Tuning an antibody Fv against a HicA family toxin

The most distinctive residue of this site is a target tyrosine, sitting beside a lysine and facing both antibody chains. The target is a type II toxin-antitoxin system HicA family toxin from Bacillota, possibly just one domain of it.

Target sequence: MRSYTIQKVIEILEKKGFSIEEPENNGVLHCIAPSYKEIKIKTDGVTHYFKVLTKYTTHFEKALEWAGVENLEDVA

Starting Fv: VH: EVQLEESGPELVKPGASVKISCKASGYTFTYAQYNWLRQKPGQGLEWIGWVNRYNHNLNEKFKDKATLTADTSSSIVYMHLSSLTSDDNAVYFCTRLSPKKLKIYWGEGTLLTVSS VL: DILMTQTPLSLPVSLGDQASISCRSSQSLLDSDGDNLLEWYLQKPGQSPTLLIYKASNRASGVPDRFSGSGSGTDFTLKISRVEAEDLGVYYCFQNYGSNRTFGAGTKLEVK

The two are predicted to dock like this:
């Protein structure tokens, strides 16, 4: 699986229509699609921890799969 | 906490164009999708489209009427409406979703009046 | 476009009554994950609309539990178990399934 910077993760999610919020600087990104599918992200700058419903992974592509997001690679 | 400030009321002549703005205030460190809607006098709601800093999606009905843009440096989104007629008389709303609170914030609306 | 049909268009009630509002879509709103992409909004007089229900049955933040949404596919219902004065206004259903998102015509909840 590919390694992504957090900036690239945010970019991909926004291109897929997610809204993303980091309330009160607690380091957790709250991401929600228009369909209300959620991904929560905690990062230490190197490793990203993704939560989708009750499942956890450090692999962005797996988190997107669990959230029902198609095709990880944007041509843009 | 988050407030959406829309630009003030607009009175324009048929055939003119107008640009309506929506500025987010409060906690602004977010990557938000904004939606635009309208409500004609005495009628229901109509979805126009959404916009963020990368992409937009327009209701096909508005493809020749509306252009949605975002200014990431100032947390402002815009809707440009062209070739205005009295059929465009409405209050225009911007909205955005808070993922953490699962709450939709609404602007107060921008009244657009197209008259001769 | 997906047509959203609300009934009734006007619903007079006494405070404390139960209210029930129907919304039917011209095609299924059920996505491949089993979520119904149907929302309910309330617009109180002179105010902007507010989200009540998302994905047919989930209450938005701060919405009292007297509001409940149900249904699947093409038939959806919003129920208010005990109407309060603050619940008066126009209720809209909204589909977020199609590329062109659409609202129902609205149901006005008002005192008899």

Every structure and outcome below is computed, with no assay behind it. HC and LC mark the binder's heavy and light chains, each numbered sequentially, and the parent is the best design so far.

At the start, target Y36 and K37 meet mainly the LC. The HC covers a target helix carrying E11, E14 and K15, and a strand running from S19 to E21.

1. LC D31G is predicted to leave the binder on par with the parent. This CDR-L1 aspartate forms a salt bridge with target K37, while glycine makes no steady contact. LC D33 and D35 also pair with that lysine, which may make one acid dispensable. The parent stays.

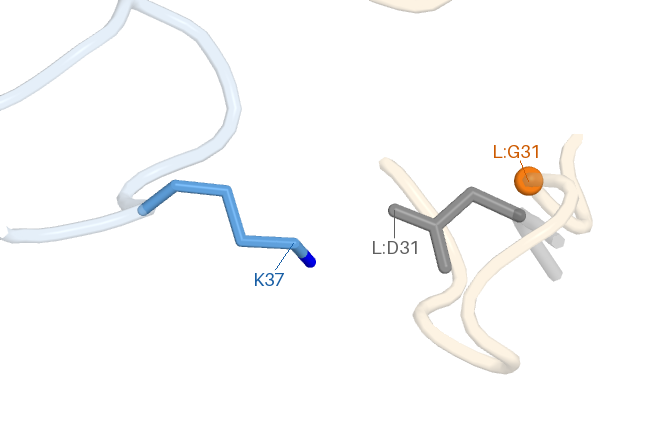
LC D31G beside target K37, with the old side chain in gray, the new one in orange and target residues in blue. The close-ups each come from a single predicted structure, whose polar contacts are dashed; the discussion ignores those that don't recur across predictions.

2. The LC E39Q variant is expected to bind less tightly than the parent. The CDR-L1 glutamate rests against target Y36, and with glutamine the complex cannot be modelled with confidence. The two side chains are similar in shape, so the charge may matter, but there are no reliable new contacts to check that against. The mutation is dropped.

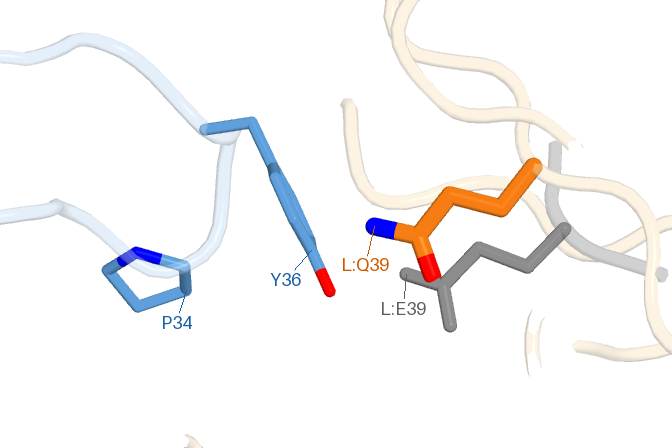
LC E39Q with target P34 and Y36.

3. HC F29R seems to help predicted binding. The CDR-H1 phenylalanine only grazes target E22, in the loop just past the strand. Arginine lies against E22, forms a salt bridge with it and adds a backbone-to-backbone hydrogen bond. A long, positive side chain plausibly suits this acidic loop better than an aromatic ring does. This becomes the parent.

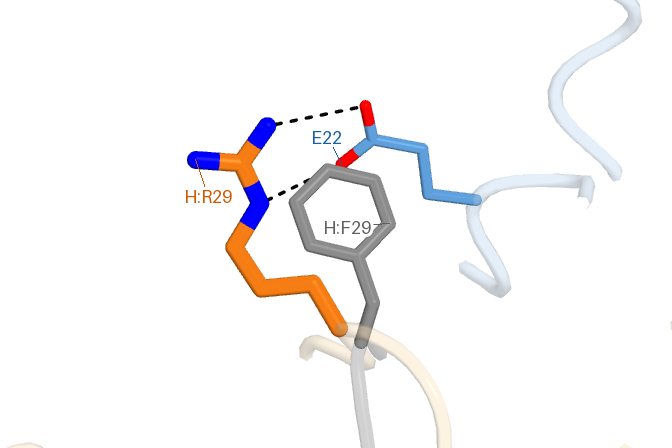
HC F29R with target E22.

4. For binding the target, HC Y27F is modelled as roughly equal to the parent. Removing the hydroxyl in CDR-H1 ends a marginal touch on target E21, while nearby HC T30 settles against that glutamate. Position 27 appears to contribute little directly, and the tyrosine stays.

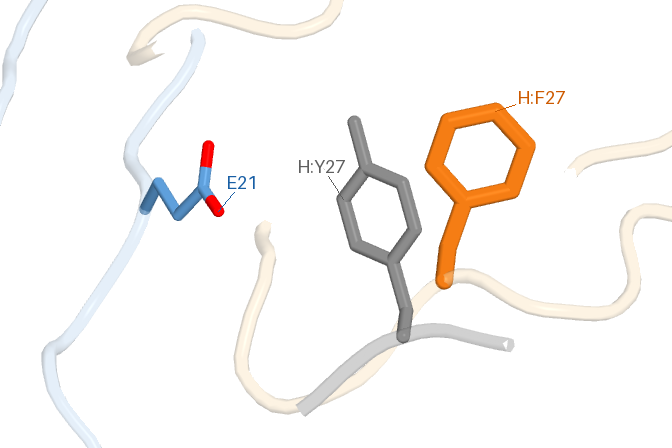
HC Y27F with target E21.

5. The HC T30V variant should bind more tightly than the parent, by prediction. Threonine at this CDR-H1 position just brushes target I20 and E21, whereas valine packs against E21. Trading a hydroxyl for a methyl keeps the branched shape and probably gives a better match to the glutamate's nonpolar stem. V30 is carried forward.

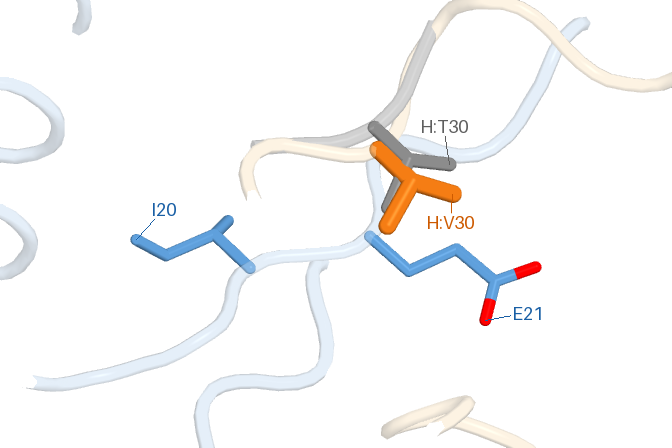
HC T30V with target I20 and E21.

6. HC Q33P looks helpful for computed binding. The CDR-H1 glutamine hydrogen-bonds through its backbone to target S19. Proline gives up that bond and sits against target G17 and S19. HC A32 and L97 also close in on S19, and HC W50 on G17, although HC R53 loses its packing on target E14 and HC L102 on target I32. A compact, rigid ring may let the binder lie closer to these small residues. This is the new parent.

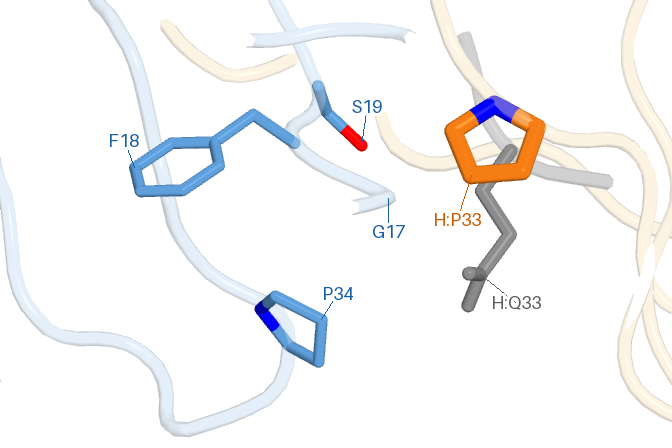
HC Q33P with target G17, F18, S19 and P34.

7. HC Y31R is predicted to put the binder level with the parent. The CDR-H1 tyrosine lies across target E14, I20 and E22, with a backbone-to-backbone hydrogen bond to I20. Arginine keeps that bond and the E14 packing, and swaps the other packing for a salt bridge to E14. HC N55 also comes to rest on target K15. Gains and losses may simply cancel, and Y31 is retained.

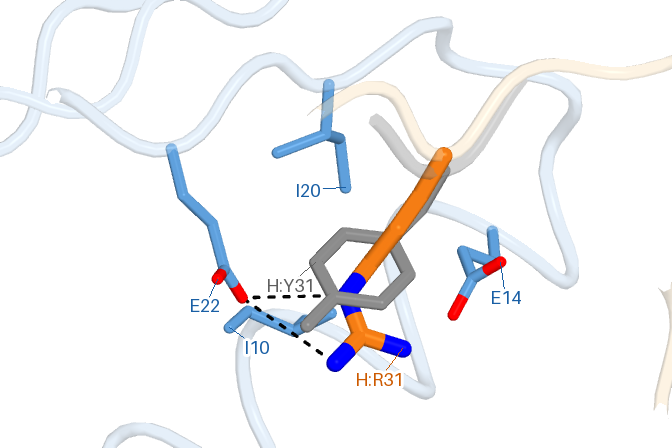
HC Y31R with target I10, E14, I20 and E22.

8. The HC T28K variant is expected to bind about as well as the parent. Neither threonine nor lysine at this CDR-H1 position holds a steady contact with the target. Adding positive charge near an acidic loop apparently achieves little unless it finds a partner. The parent is unchanged.

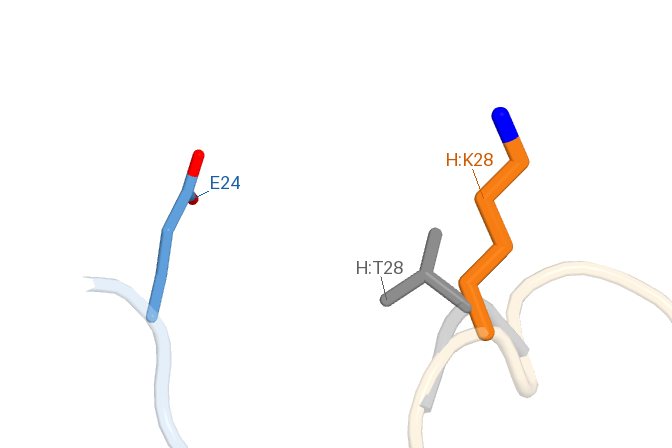
HC T28K with target E24.

9. HC Y54K appears to hurt predicted binding. The CDR-H2 tyrosine covers E11, E14 and K15 on the target helix, while lysine hardly reaches E11. Next door, HC N55 exchanges its hydrogen bond to the K15 backbone for packing. The two glutamates might seem to invite a positive charge, but broad contact with the helix is probably worth more, and target K15 could repel another lysine. Y54 stays.

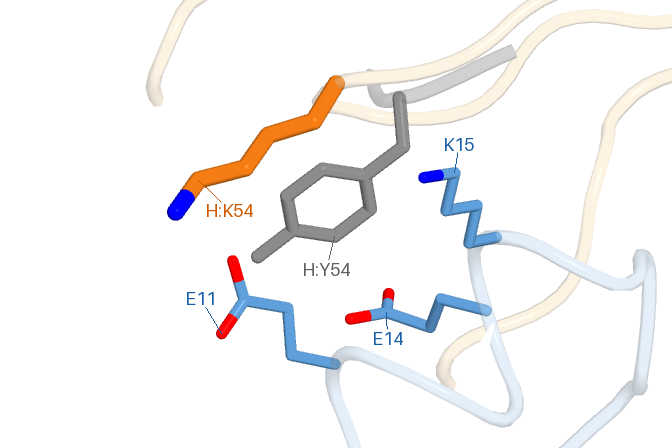
HC Y54K with target E11, E14 and K15.

10. In modelled binding, LC D31Q leaves the design comparable to the parent. The salt bridge to target K37 becomes a neutral hydrogen bond. Together with the glycine candidate, this suggests that the position needs no charge while its acidic neighbors are present. The mutation is not kept.

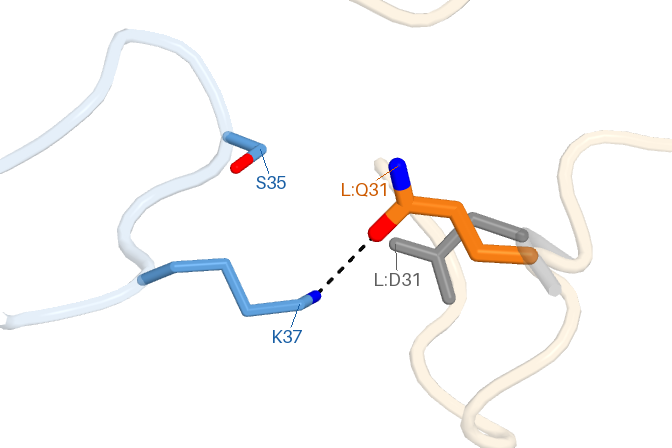
LC D31Q with target S35 and K37.

11. The HC N55F variant is predicted to hold the target less tightly than the parent. The CDR-H2 asparagine hydrogen-bonds to the backbone of target K15, at the end of the helix. Phenylalanine cannot offer that side-chain bond and only skims K15. Helix ends often expose backbone carbonyls, which would explain a preference for a small polar donor. N55 remains.

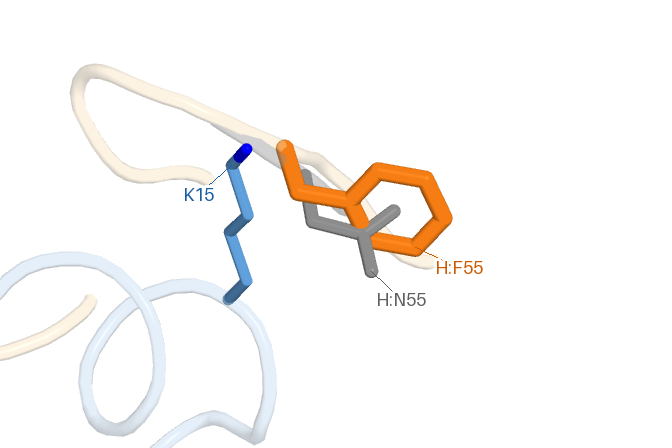
HC N55F with target K15.

12. HC L102I/I104L together with LC D33Q seems to improve computed binding. In CDR-H3, position 102 packs against target Y36 and position 104 grazes it, both before and after. In CDR-L1, glutamine loses the aspartate's salt bridge to target K37, but still lies along that lysine and now reaches target G68. HC L97 and LC L51 gain packing on Y36, while LC E39 loses a hydrogen bond to it and HC P99 loses contact with target H30. A snugger nonpolar surround for Y36 could explain the gain, but no single mutation can be credited. All three go into the parent.

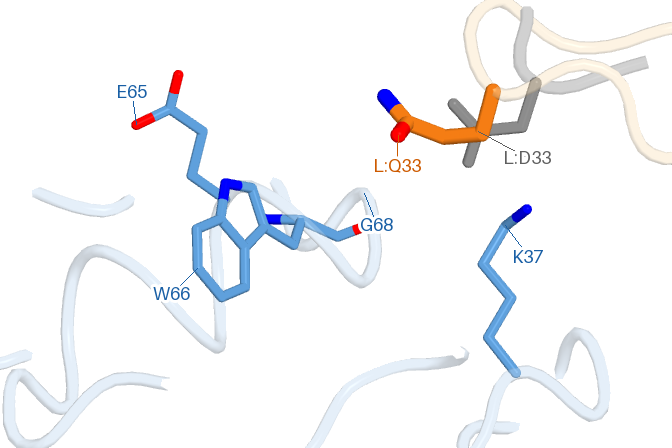
LC D33Q with target K37, E65, W66 and G68.

13. HC Y31R, now on this updated parent, is predicted to make about an equal binder. Arginine again keeps the backbone bond to target I20 and the packing on E14, while giving up the packing on I20 and E22. This time no salt bridge forms, and HC R29 loses a hydrogen bond to the backbone of target P23. The contacts do not explain why these losses cost so little, though the preserved backbone bond may be what counts. Y31 stays.

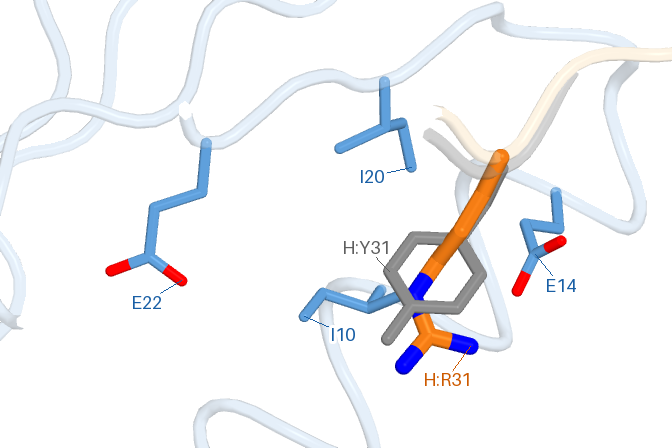
HC Y31R with target I10, E14, I20 and E22.

14. The HC Y54L variant is expected to bind the target as well as the parent does. Leucine covers the same target residues as tyrosine: E11, E14 and K15. Set beside the lysine candidate, this suggests that the helix wants nonpolar bulk against its side-chain stems, with no need for a ring or hydroxyl. The parent keeps its tyrosine.

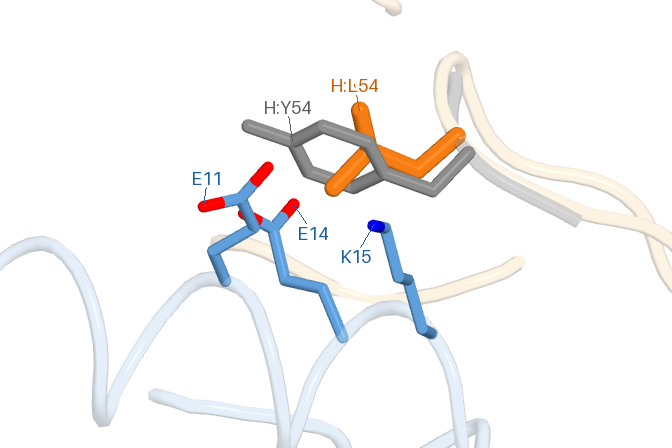
HC Y54L with target E11, E14 and K15.

15. HC L104G looks harmful to modelled binding. The leucine only grazes target Y36, and glycine has no lasting contact. HC L97 loses its packing on target S19, and new hydrogen bonds from HC S98 to target E21 and from LC E39 to Y36 do not compensate. The leucine may act mostly by supporting CDR-H3, which glycine would leave more flexible. L104 is retained.

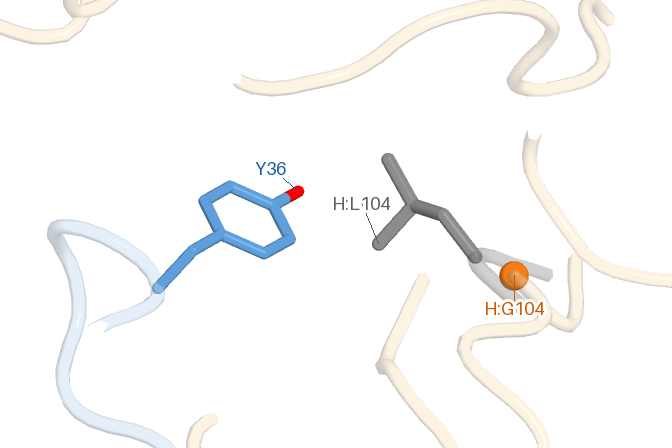
HC L104G with target Y36.

16. LC L38V is predicted to leave binding on par with the parent. Neither side chain at this CDR-L1 position makes steady contact with the target, so a conservative swap has little to change at the interface. The parent stands.

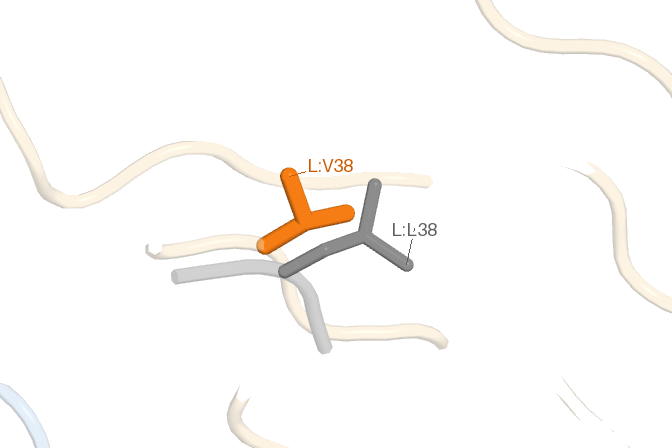
LC L38V, with no target residue close enough to be drawn.

The best design is candidate 12, which carries HC F29R/T30V/Q33P/L102I/I104L and LC D33Q. Its interface is modelled with confidence, and it is predicted to bind far better than the starting Fv.

Final Fv: VH: EVQLEESGPELVKPGASVKISCKASGYTRVYAPYNWLRQKPGQGLEWIGWVNRYNHNLNEKFKDKATLTADTSSSIVYMHLSSLTSDDNAVYFCTRLSPKKIKLYWGEGTLLTVSS VL: DILMTQTPLSLPVSLGDQASISCRSSQSLLDSQGDNLLEWYLQKPGQSPTLLIYKASNRASGVPDRFSGSGSGTDFTLKISRVEAEDLGVYYCFQNYGSNRTFGAGTKLEVK

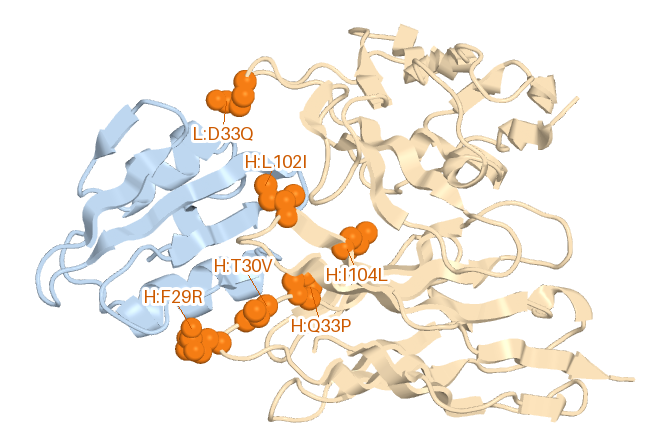
The whole final complex, with the target in pale blue, the binder in pale orange and side chains that differ from the start as orange spheres.

So what does this target want? Along its stretch from G17 to E22, the predictions favor a close-fitting CDR-H1: arginine at HC 29 for the acidic loop, valine at HC 30 against target E21, and proline at HC 33 over target G17 and S19. HC 31 accepts tyrosine or arginine, both of which keep the backbone bond to target I20. HC P99 and K100 also contact this strand, though neither was varied.

On the target helix, the predictions favor tyrosine or leucine at HC 54 and a hydrogen-bonding asparagine at HC 55. Around target Y36, they favor keeping LC E39 and a largely nonpolar surround, including HC L97 and I102 and LC L51 and Y54, with an aliphatic side chain at HC 104. Target K37 does not appear to need every acid around it: LC 31 tolerates neutral residues, and the best design has glutamine at LC 33.

The changes to avoid, on these predictions, are lysine at HC 54, phenylalanine at HC 55, glycine at HC 104 and glutamine at LC 39. The swaps tried at HC 27, HC 28 and LC 38, which hardly meet the target, offer no predicted gain.